Researcher: The site on the tRNA-binding domain of Helicobacter hepaticus phenylalanine–tRNA ligase beta subunit is mostly loops, with acidic and basic residues side by side. How can an antibody Fv satisfy one charge without repelling its neighbour?

The target is: LKMPQKVVVGKILSLTPHPDADKLNVCKVSIGSQELQIVCGANNVKANQYVAVALEGAVIPHTKSGEIVIKQTNLRGIESCGMLCSSVELGLPKINDGIMVLDSTAGHLELGVELG

The starting design is: VH: EVQLLESGGGLVQPGGSLRLSCAASGFTVDEYGMSWVRQAPGKGLEWVSSIDEQRGSTYYADSVKGRFTISRDNSKNTLYLQMNSLRAEDTAVYYCARIGGYYYGDDYALGVWGQGTTVTVSS VL: QAVLTQPASLSASPGASASLTCTLRSGLNVRKAMIYWYQQKPGSPPQYLLRYYSDSDKQQGSGVPSRFSGSKDASANAGILLISGLQSEDEADYYCMIDDKRLLVFGGGTKLTVL

This is the structural model for those sequences.
């Protein structure tokens, strides 16, 4: 399977509801070398999940808006520095309703490692 | 091609019932939030009801609560509005609209609209 | 008091600019609202134009010319739709909308006449 570049393993450390958006959470996400603030609208985000993190410059082929290039942005006044991806957005079969949750029980996940 | 097509409008007496349908194509109806918006003759737009894409939570304008029910049937890719206890003030063109479509979040933009179906409530 | 107030009509000349206002009632704060704008021509459904929260959080509708833009006047508690370089096809009704706790609310609309 062909994965976009700059999509890495991350771990959701914590999340809080967005103060001005009813469907969004403000997530703190580790990629090992740093922690990123990422705003996410998926219903299945939870602390301690291992997730696919698209970093700035990643080209994500199958979003609802088509192909997009990830950049730092603001979502109702809160900065977001990446994207938590669904499997379908990455060109994979649907795995979850929402963001893709990686199976950490396999013991092979290393933060910051590219998925491709 | 993304399209919405409403049907089921017509003439109905006060106190009557009517069910509107909105057939979606080019996407699956549970992929996005969906909305009904109406416009009385010569008047402005009035939001009526919405249903969320994830758990299907429903929301209603105060003017229709208890009388109207929004629902969807994923196997037919169709949105519905069940309208009961109809009143003259419910007379309007009813539009089906898709909520959002922007990737990054809590976006309520009504970016795709149907052509509308006309409901007339009159003795 | 209506949740959103728009002037009923506005006239402007071809080539000029029009500023359409959408004033939120007291108790709501335009700084914390996403303002959505729609255009409607006679006999047609509305068309989404754009949304505006801030210069760093805004979105133009598909195919909407860049001469349509959004802004806010916080002192007036109002969202603003600016249409520059007015053309005859811009003659239409314009509606603002907000989301408030998952409910959607439209303004009463402004009829723009291009003379």
């Amino acid at each position: 399977l062909k994965m976009p570049q700059k999509v890495v393993v991350g771990k959701i450390l914590s999340l809080t509801p967005h103060p001005d958006a009813d469907k969004l959470n403000v997530c703190k996400v580790s990629i090992g070398s740093q922690e990123l603030q990422i705003v996410c609208g998926a219903n299945n985000v939870k602390a301690n999940q291992y997730v696919a993190v698209a970093l700035e410059g990643a080209v994500i082929p199958h979003t609802k808006s088509g192909e997009i290039v990830i950049k730092q942005t603001n979502l109702r006044g809160i900065e977001s520095c990446g994207m938590l991806c669904s499997s379908v957005e990455l060109g994979l079969p649907k795995i979850n309703d929402g963001i893709m949750v990686l199976d950490s029980t396999a013991g092979h996940l290393e933060l910051g490692v590219e998925l491709g | 091609e993304v399209q919405l097509l409403e049907s089921g409008g017509g003439l109905v007496q006060p106190g009557g019932s009517l069910r509107l349908s909105c057939a979606a194509s080019g996407f699956t109806v549970d992929e996005y939030g969906m909305s009904w918006v109406r416009q009385a003759p010569g008047k402005g737009l009035e939001w009526v009801s919405s249903i969320d894409e994830q758990r299907g939570s429903t929301y209603y304008a105060d003017s229709v609560k208890g009388r109207f029910t929004i629902s969807r049937d994923n196997s037919k890719n169709t949105l519905y509005l069940q309208m009961n206890s109809l009143r003259a003030e419910d007379t309007a063109v009813y539009y089906c609209a898709r909520i959002g479509g922007y990737y990054y979040g809590d976006d309520y933009a009504l970016g795709v609209w149907g052509q509308g179906t006309t409901v007339t409530v009159s003795s | 008091q209506a949740v959103l107030t728009q002037p009923a009509s506005l006239s402007a000349s071809p080539g000029a600019s029009a500023s359409l206002t959408c004033t939120l009632r007291s108790g709501l704060n335009v700084r914390k609202a996403m303002i959505y704008w729609y255009q409607q021509k006679p006999g047609s459904p509305p068309q989404y134009l754009l949304r505006y929260y801030s210069d760093s959080d805004k979105q133009q509708g598909s195919g909407v010319p860049s001469r349509f833009s959004g802004s806010k006047d916080a002192s007036a508690n109002a969202g603003i739709l600016l249409i520059s370089g007015l053309q005859s096809e811009d003659e239409a009704d314009y509606y603002c909308m907000i989301d408030d706790k998952r409910l959607l609310v439209f303004g009463g609309g402004t009829k723009l006449t291009v003379l």

Modeller: Every structure and outcome here is a computed prediction, untested by experiment. H: and L: mark the binder's heavy and light chains, unprefixed residues are the target's, and numbering is sequential along each chain.

Researcher: The first trial is H:D52Q/H:Y103V/H:D106E/L:S56N. The old residues respectively pair with K23, lie against T63, I68 and M83, contact the A21–L24 stretch, and hydrogen-bond to N74. How does the interaction change?

Modeller: It is predicted to stay about the same, so the starting design remains. H:E106 adds a hydrogen bond to the K23 backbone, perhaps offsetting the lost salt bridge and aromatic packing.

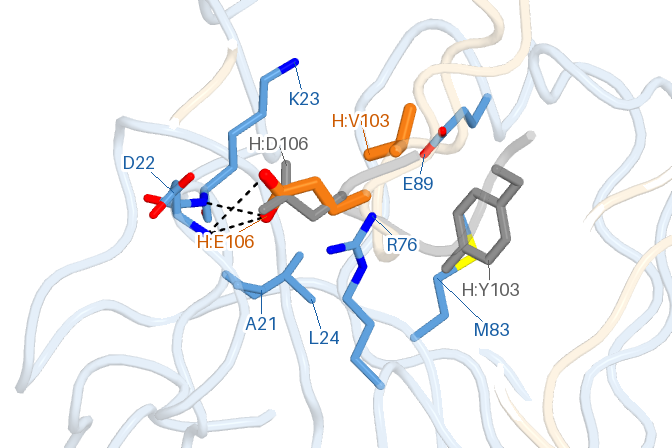
H:D106E and H:Y103V are shown with A21–L24, R76 and M83, old side chains in gray, new in orange and target residues in blue. Throughout, dashed lines are the polar contacts of just the one model drawn; the description keeps to bonds found in a majority of the models.

Researcher: H:Y32 rests against K64, H:Q54 grazes N43, H:Y108 meets K23 and L:M34 meets R76. What does H:Y32F/H:Q54L/H:Y108R/L:M34L do to affinity?

Modeller: It lowers predicted affinity. H:R108 puts a positive charge beside K23, a likely repulsion, and R76 loses its bonds to L:Y36 and L:D99.

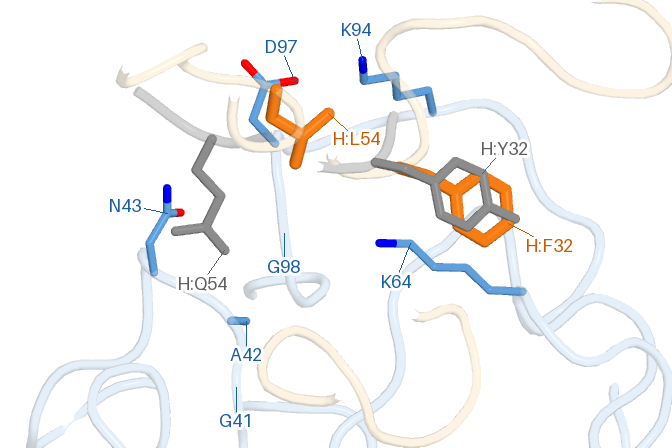
H:Q54L and H:Y32F appear with N43, K64 and D97.

Researcher: Does H:Y32E/H:Q54T/H:Y103N/L:D57Y favour binding? Besides the heavy-chain contacts already described, L:D57 touches N74 and L75 and bonds to the R76 backbone.

Modeller: It disfavours modelled binding. H:E32 pairs with K64, but the pose shifts, H:N103 makes only glancing contacts and L:Y57 lacks the backbone bond. Those losses may outweigh the new pairing.

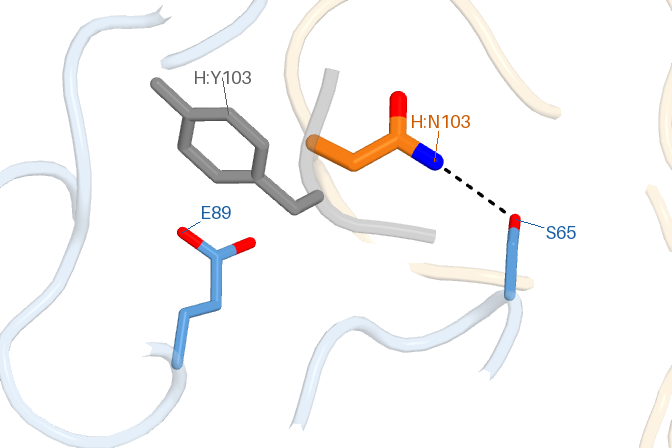
H:Y103N appears with S65 and E89, the old binder overlaid on the new pose.

Researcher: H:E53 and H:Y108 contact K23, H:Y102 brushes S65, and L:R102 bonds to D22. Would H:E53Q/H:Y102W/H:Y108V/L:R102S improve on the best design so far?

Modeller: No, it is a predicted setback. H:W102 reaches I68 and L:S102 still bonds to D22, but H:Q53, H:V108 and H:D106 all let go of K23, which may explain the decline.

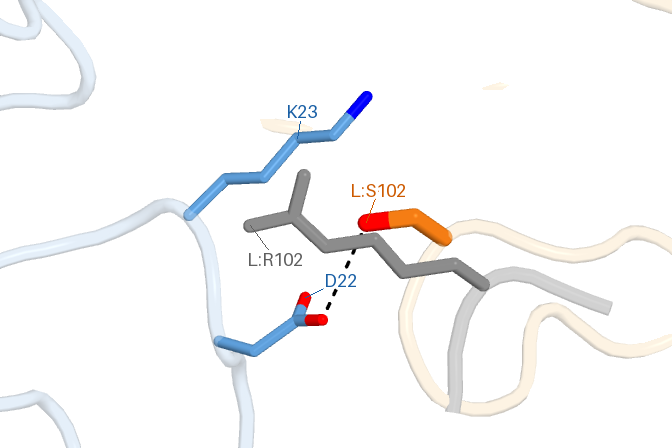
L:R102S is shown with D22 and K23.

Researcher: Would H:Y104L/L:K32N/L:Y36D/L:S56L leave binding unaffected? H:Y104 lies against T73 and L75, L:K32 skims D20, and L:Y36 and L:S56 hydrogen-bond to R76 and N74 respectively.

Modeller: No, binding is expected to drop. The leucines find I68 and N74, but L:D36 seems too short to reach R76, and neighbouring bonds to R76 and D22 disappear.

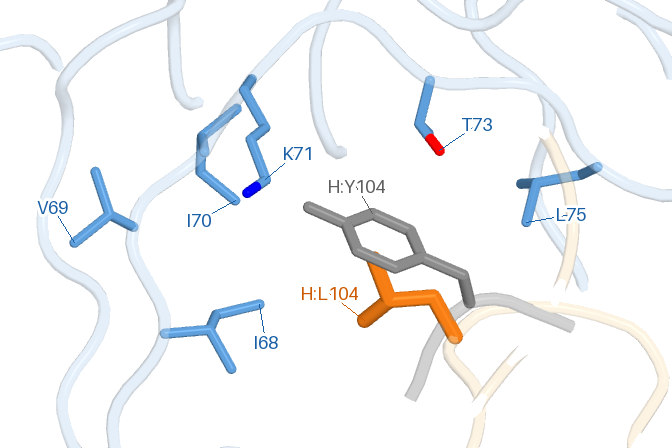
H:Y104L is drawn with I68, T73 and L75.

Researcher: How does L:R102L alone alter the interaction? The arginine lies against D22 and bonds to it through both backbone and side chain.

Modeller: The predicted interaction is enhanced, making this the best design so far. Leucine keeps the bond from its backbone and covers D22 and K23, while H:E53 loses its K23 salt bridge. An uncharged side chain probably suits the lysine's hydrocarbon stem better than another cation.

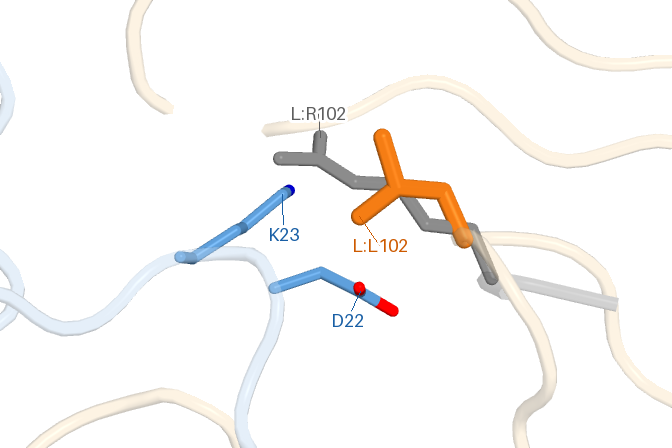
L:R102L appears beside D22 and K23.

Researcher: H:R55 touches N43 and H:G101 bonds to S65, while H:Y104 and H:D106 sit as before. What does H:R55I/H:G101N/H:Y104F/H:D106E do to affinity?

Modeller: It lowers predicted affinity sharply. No reliable binding arrangement emerges, so contacts cannot explain why.

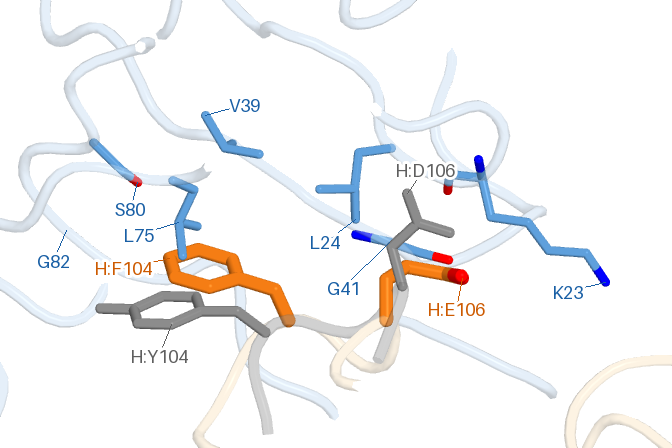
H:Y104F and H:D106E are shown with K23, L24, G41 and L75.

Researcher: H:E53 now pairs with K64, H:Y59 grazes K23, L:Y36 bonds to R76, and L:Y53 bridges D20 and R76. Does H:E53D/H:Y59F/L:Y36Q/L:Y53P favour binding?

Modeller: It strongly disfavours computed binding, and the binder's placement becomes uncertain. Removing both tyrosines around R76 is a plausible cause, though neither mutation is isolated.

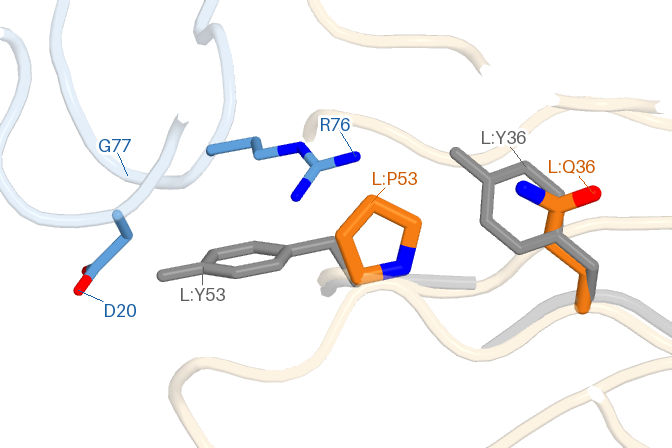
L:Y53P and L:Y36Q are overlaid on the earlier pose, with D20, R76 and G77.

Researcher: Would H:G100D/H:Y102E/H:D106E/L:S56L be an improvement? H:G100 has no lasting contact, H:Y102 brushes S65, T73 and L75, H:D106 holds A21–L24, and L:S56 now only skims N74.

Modeller: Yes, a predicted improvement, and all four mutations carry forward. H:E102 hydrogen-bonds to T63, S65 and the K64 and S65 backbone. H:E106 adds the K23 backbone bond, L:L56 rests on N74, and H:D100 grazes K64. Carboxylates accepting bonds from loop amides and hydroxyls probably help, but the credit cannot be divided.

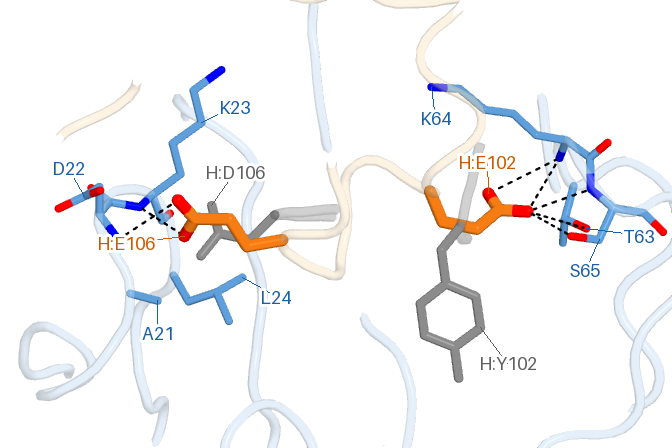
H:D106E and H:Y102E appear with A21–L24 and T63–S65.

Researcher: Is binding unaffected by H:Q54E/H:E106D/L:N29S/L:D57E? H:Q54 now bonds to the G41 and N43 backbone, H:E106 to that of D22 and K23, and L:D57 to that of R76. L:N29 has no steady partner.

Modeller: No, modelled binding drops. H:D106 pairs with R76 and L:E57 adds a G77 bond, but the bonds at G41, N43, D22 and K23 go. Those backbone attachments seem worth more than the gains.

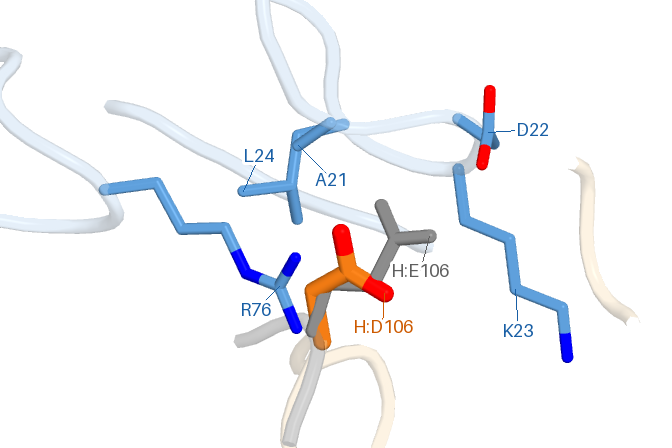
H:E106D is drawn with A21–L24 and R76.

Researcher: H:D52 pairs with K23, H:G101 now bonds to K64, H:Y103 touches A42, and H:E106 spans A21–L24 and R76. How does H:D52P/H:G101S/H:Y103R/H:E106Y alter the interaction?

Modeller: The predicted interaction is diminished. The pose shifts, with H:R103 and H:Y106 both against L75. Losing the two acids that hold K23, along with bonds to K64, is a likely reason.

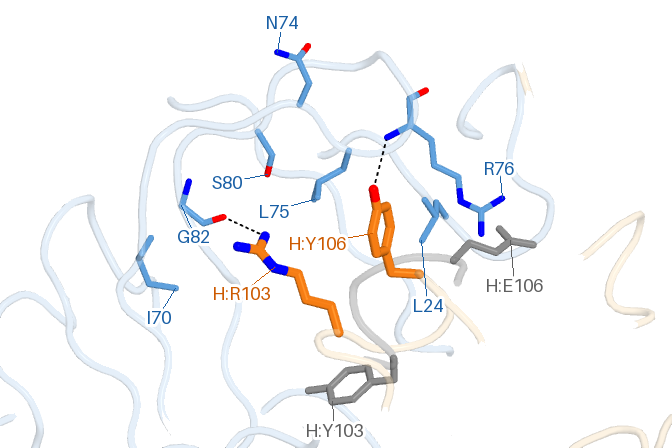
H:E106Y and H:Y103R appear with L24, L75, R76 and G82.

Researcher: H:Y108 now only brushes K23 and R76. What does H:Y108Q do to affinity?

Modeller: It lowers computed affinity. Glutamine makes no stable contact, and L:Y53 loses its D20 bond. The contacts explain little; perhaps the ring supports neighbouring side chains.

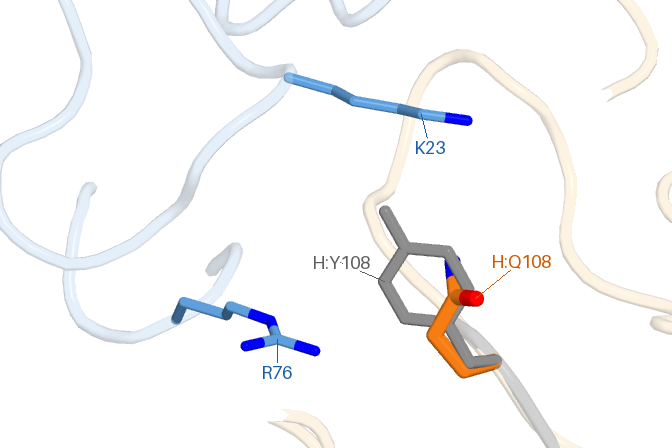
H:Y108Q is shown with K23 and R76.

Researcher: L:Y53 lies against R76 and bonds to its backbone and to D20. Does L:Y53H favour or disfavour binding?

Modeller: Neither appreciably, by prediction, so tyrosine stays. Histidine loses both bonds but still lies against R76, while L:K32 pairs with D20. The ring may matter more than the hydroxyl, or the new salt bridge may compensate.

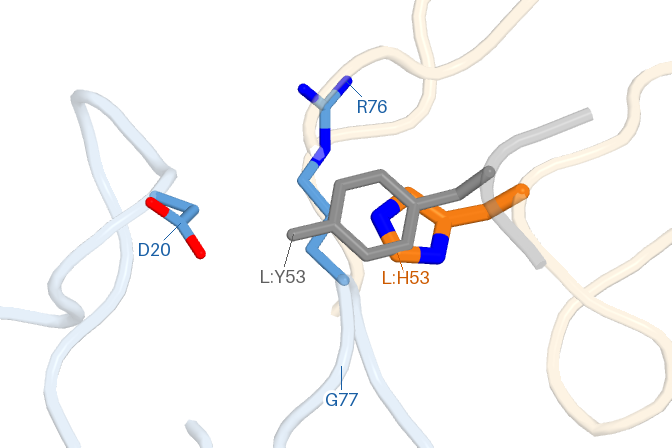
L:Y53H appears with D20, R76 and G77.

Researcher: Would H:Y103F/L:Y53F/L:D99N/L:L102Y improve on the best design so far? The old residues respectively touch A42, bridge D20 and R76, pair with R76, and cover D22 and K23.

Modeller: No, it is a large predicted setback. The new rings all make contact, but L:F53 lacks the tyrosine's bonds and L:N99 trades the R76 salt bridge for a D22 hydrogen bond. Since histidine is tolerated at L:53, the lost charge is the likelier cause.

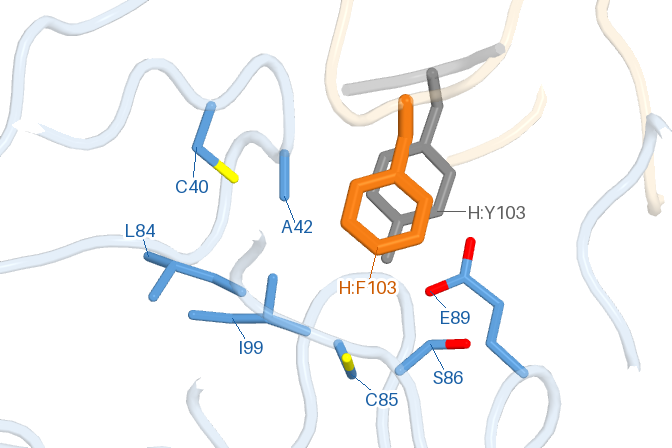
H:Y103F is drawn with A42, S86 and E89.

Researcher: H:D100 grazes K64, H:G101 bonds to it, L:K32 touches D20 and L:M34 touches R76. Would H:D100S/H:G101V/L:K32I/L:M34E leave binding unaffected?

Modeller: No, expected binding falls. L:E34 pairs with R76, but H:V101 loses the K64 bond and L:Y53 its D20 bond. Branched valine may prevent a backbone shape that glycine allows.

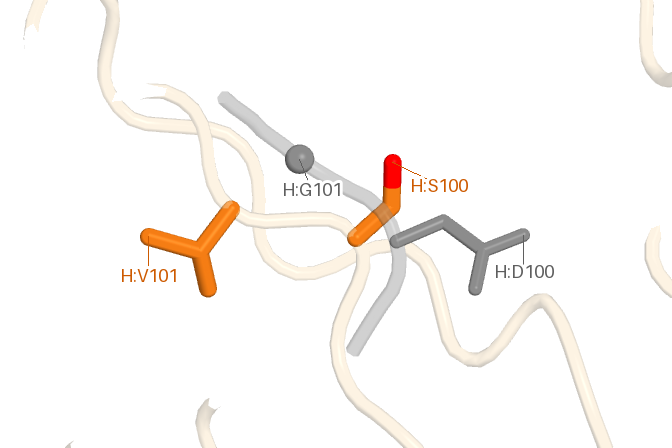
H:G101V and H:D100S are shown, with no target residue near enough to draw.

Researcher: H:E53 pairs with K64, H:G105 skims L24, H:L110 has no consistent contact, and L:Y53 bridges D20 and R76. How does H:E53D/H:G105S/H:L110M/L:Y53W alter the interaction?

Modeller: The modelled interaction is enhanced, and these mutations are kept. L:W53 lies against D20 and R76, while the other three positions keep their roles. Elsewhere, H:Q54 adds an N43 bond and H:Y103 moves to T63 and K64. A broader ring may suit arginine's flat charged group, though its contribution is not isolated.

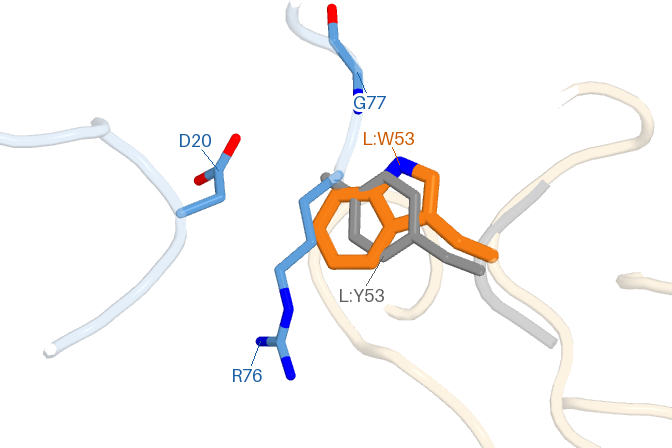
L:Y53W is shown with D20, R76 and G77.

Researcher: Which design is best overall?

Modeller: That one, predicted to bind far better than the start. It carries H:E53D/H:G100D/H:Y102E/H:G105S/H:D106E/H:L110M/L:Y53W/L:S56L/L:R102L.

Its sequence is: VH: EVQLLESGGGLVQPGGSLRLSCAASGFTVDEYGMSWVRQAPGKGLEWVSSIDDQRGSTYYADSVKGRFTISRDNSKNTLYLQMNSLRAEDTAVYYCARIDGEYYSEDYAMGVWGQGTTVTVSS VL: QAVLTQPASLSASPGASASLTCTLRSGLNVRKAMIYWYQQKPGSPPQYLLRYWSDLDKQQGSGVPSRFSGSKDASANAGILLISGLQSEDEADYYCMIDDKLLLVFGGGTKLTVL

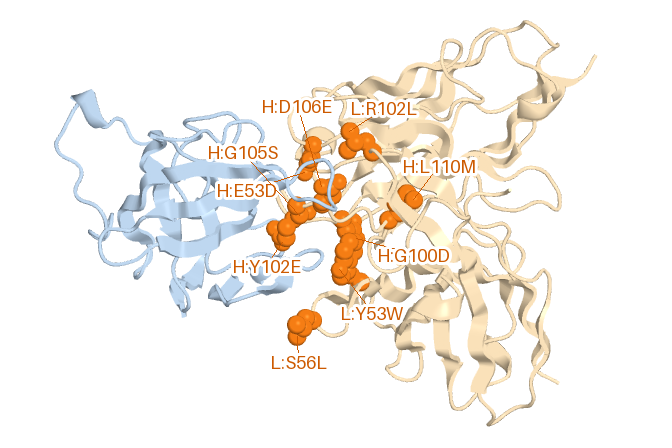
The final complex shows the target in pale blue, the binder in pale orange and the mutated side chains as orange spheres.

Researcher: What does this target want from a binder?

Modeller: The predictions favour glutamates that reach loop backbones: H:E106 at D22 and K23, and H:E102 at K64 and S65. Neutral H:Q54 similarly holds G41 and N43. They favour acids facing the basic residues, with H:D52 at K23, H:D53 at K64 and L:D99 at R76. Around R76 they also favour a ring at L:53 and hydrogen bonds from L:Y36 and L:D57. Single mutations give the clearest support to leucine over arginine at L:102 and tyrosine over glutamine at H:108.

Less certainly, because the mutations come in groups, they disfavour positive charge beside K23, replacing H:G101, and dismantling the pocket around R76. A new salt bridge does not appear to repay the loss of backbone hydrogen bonds.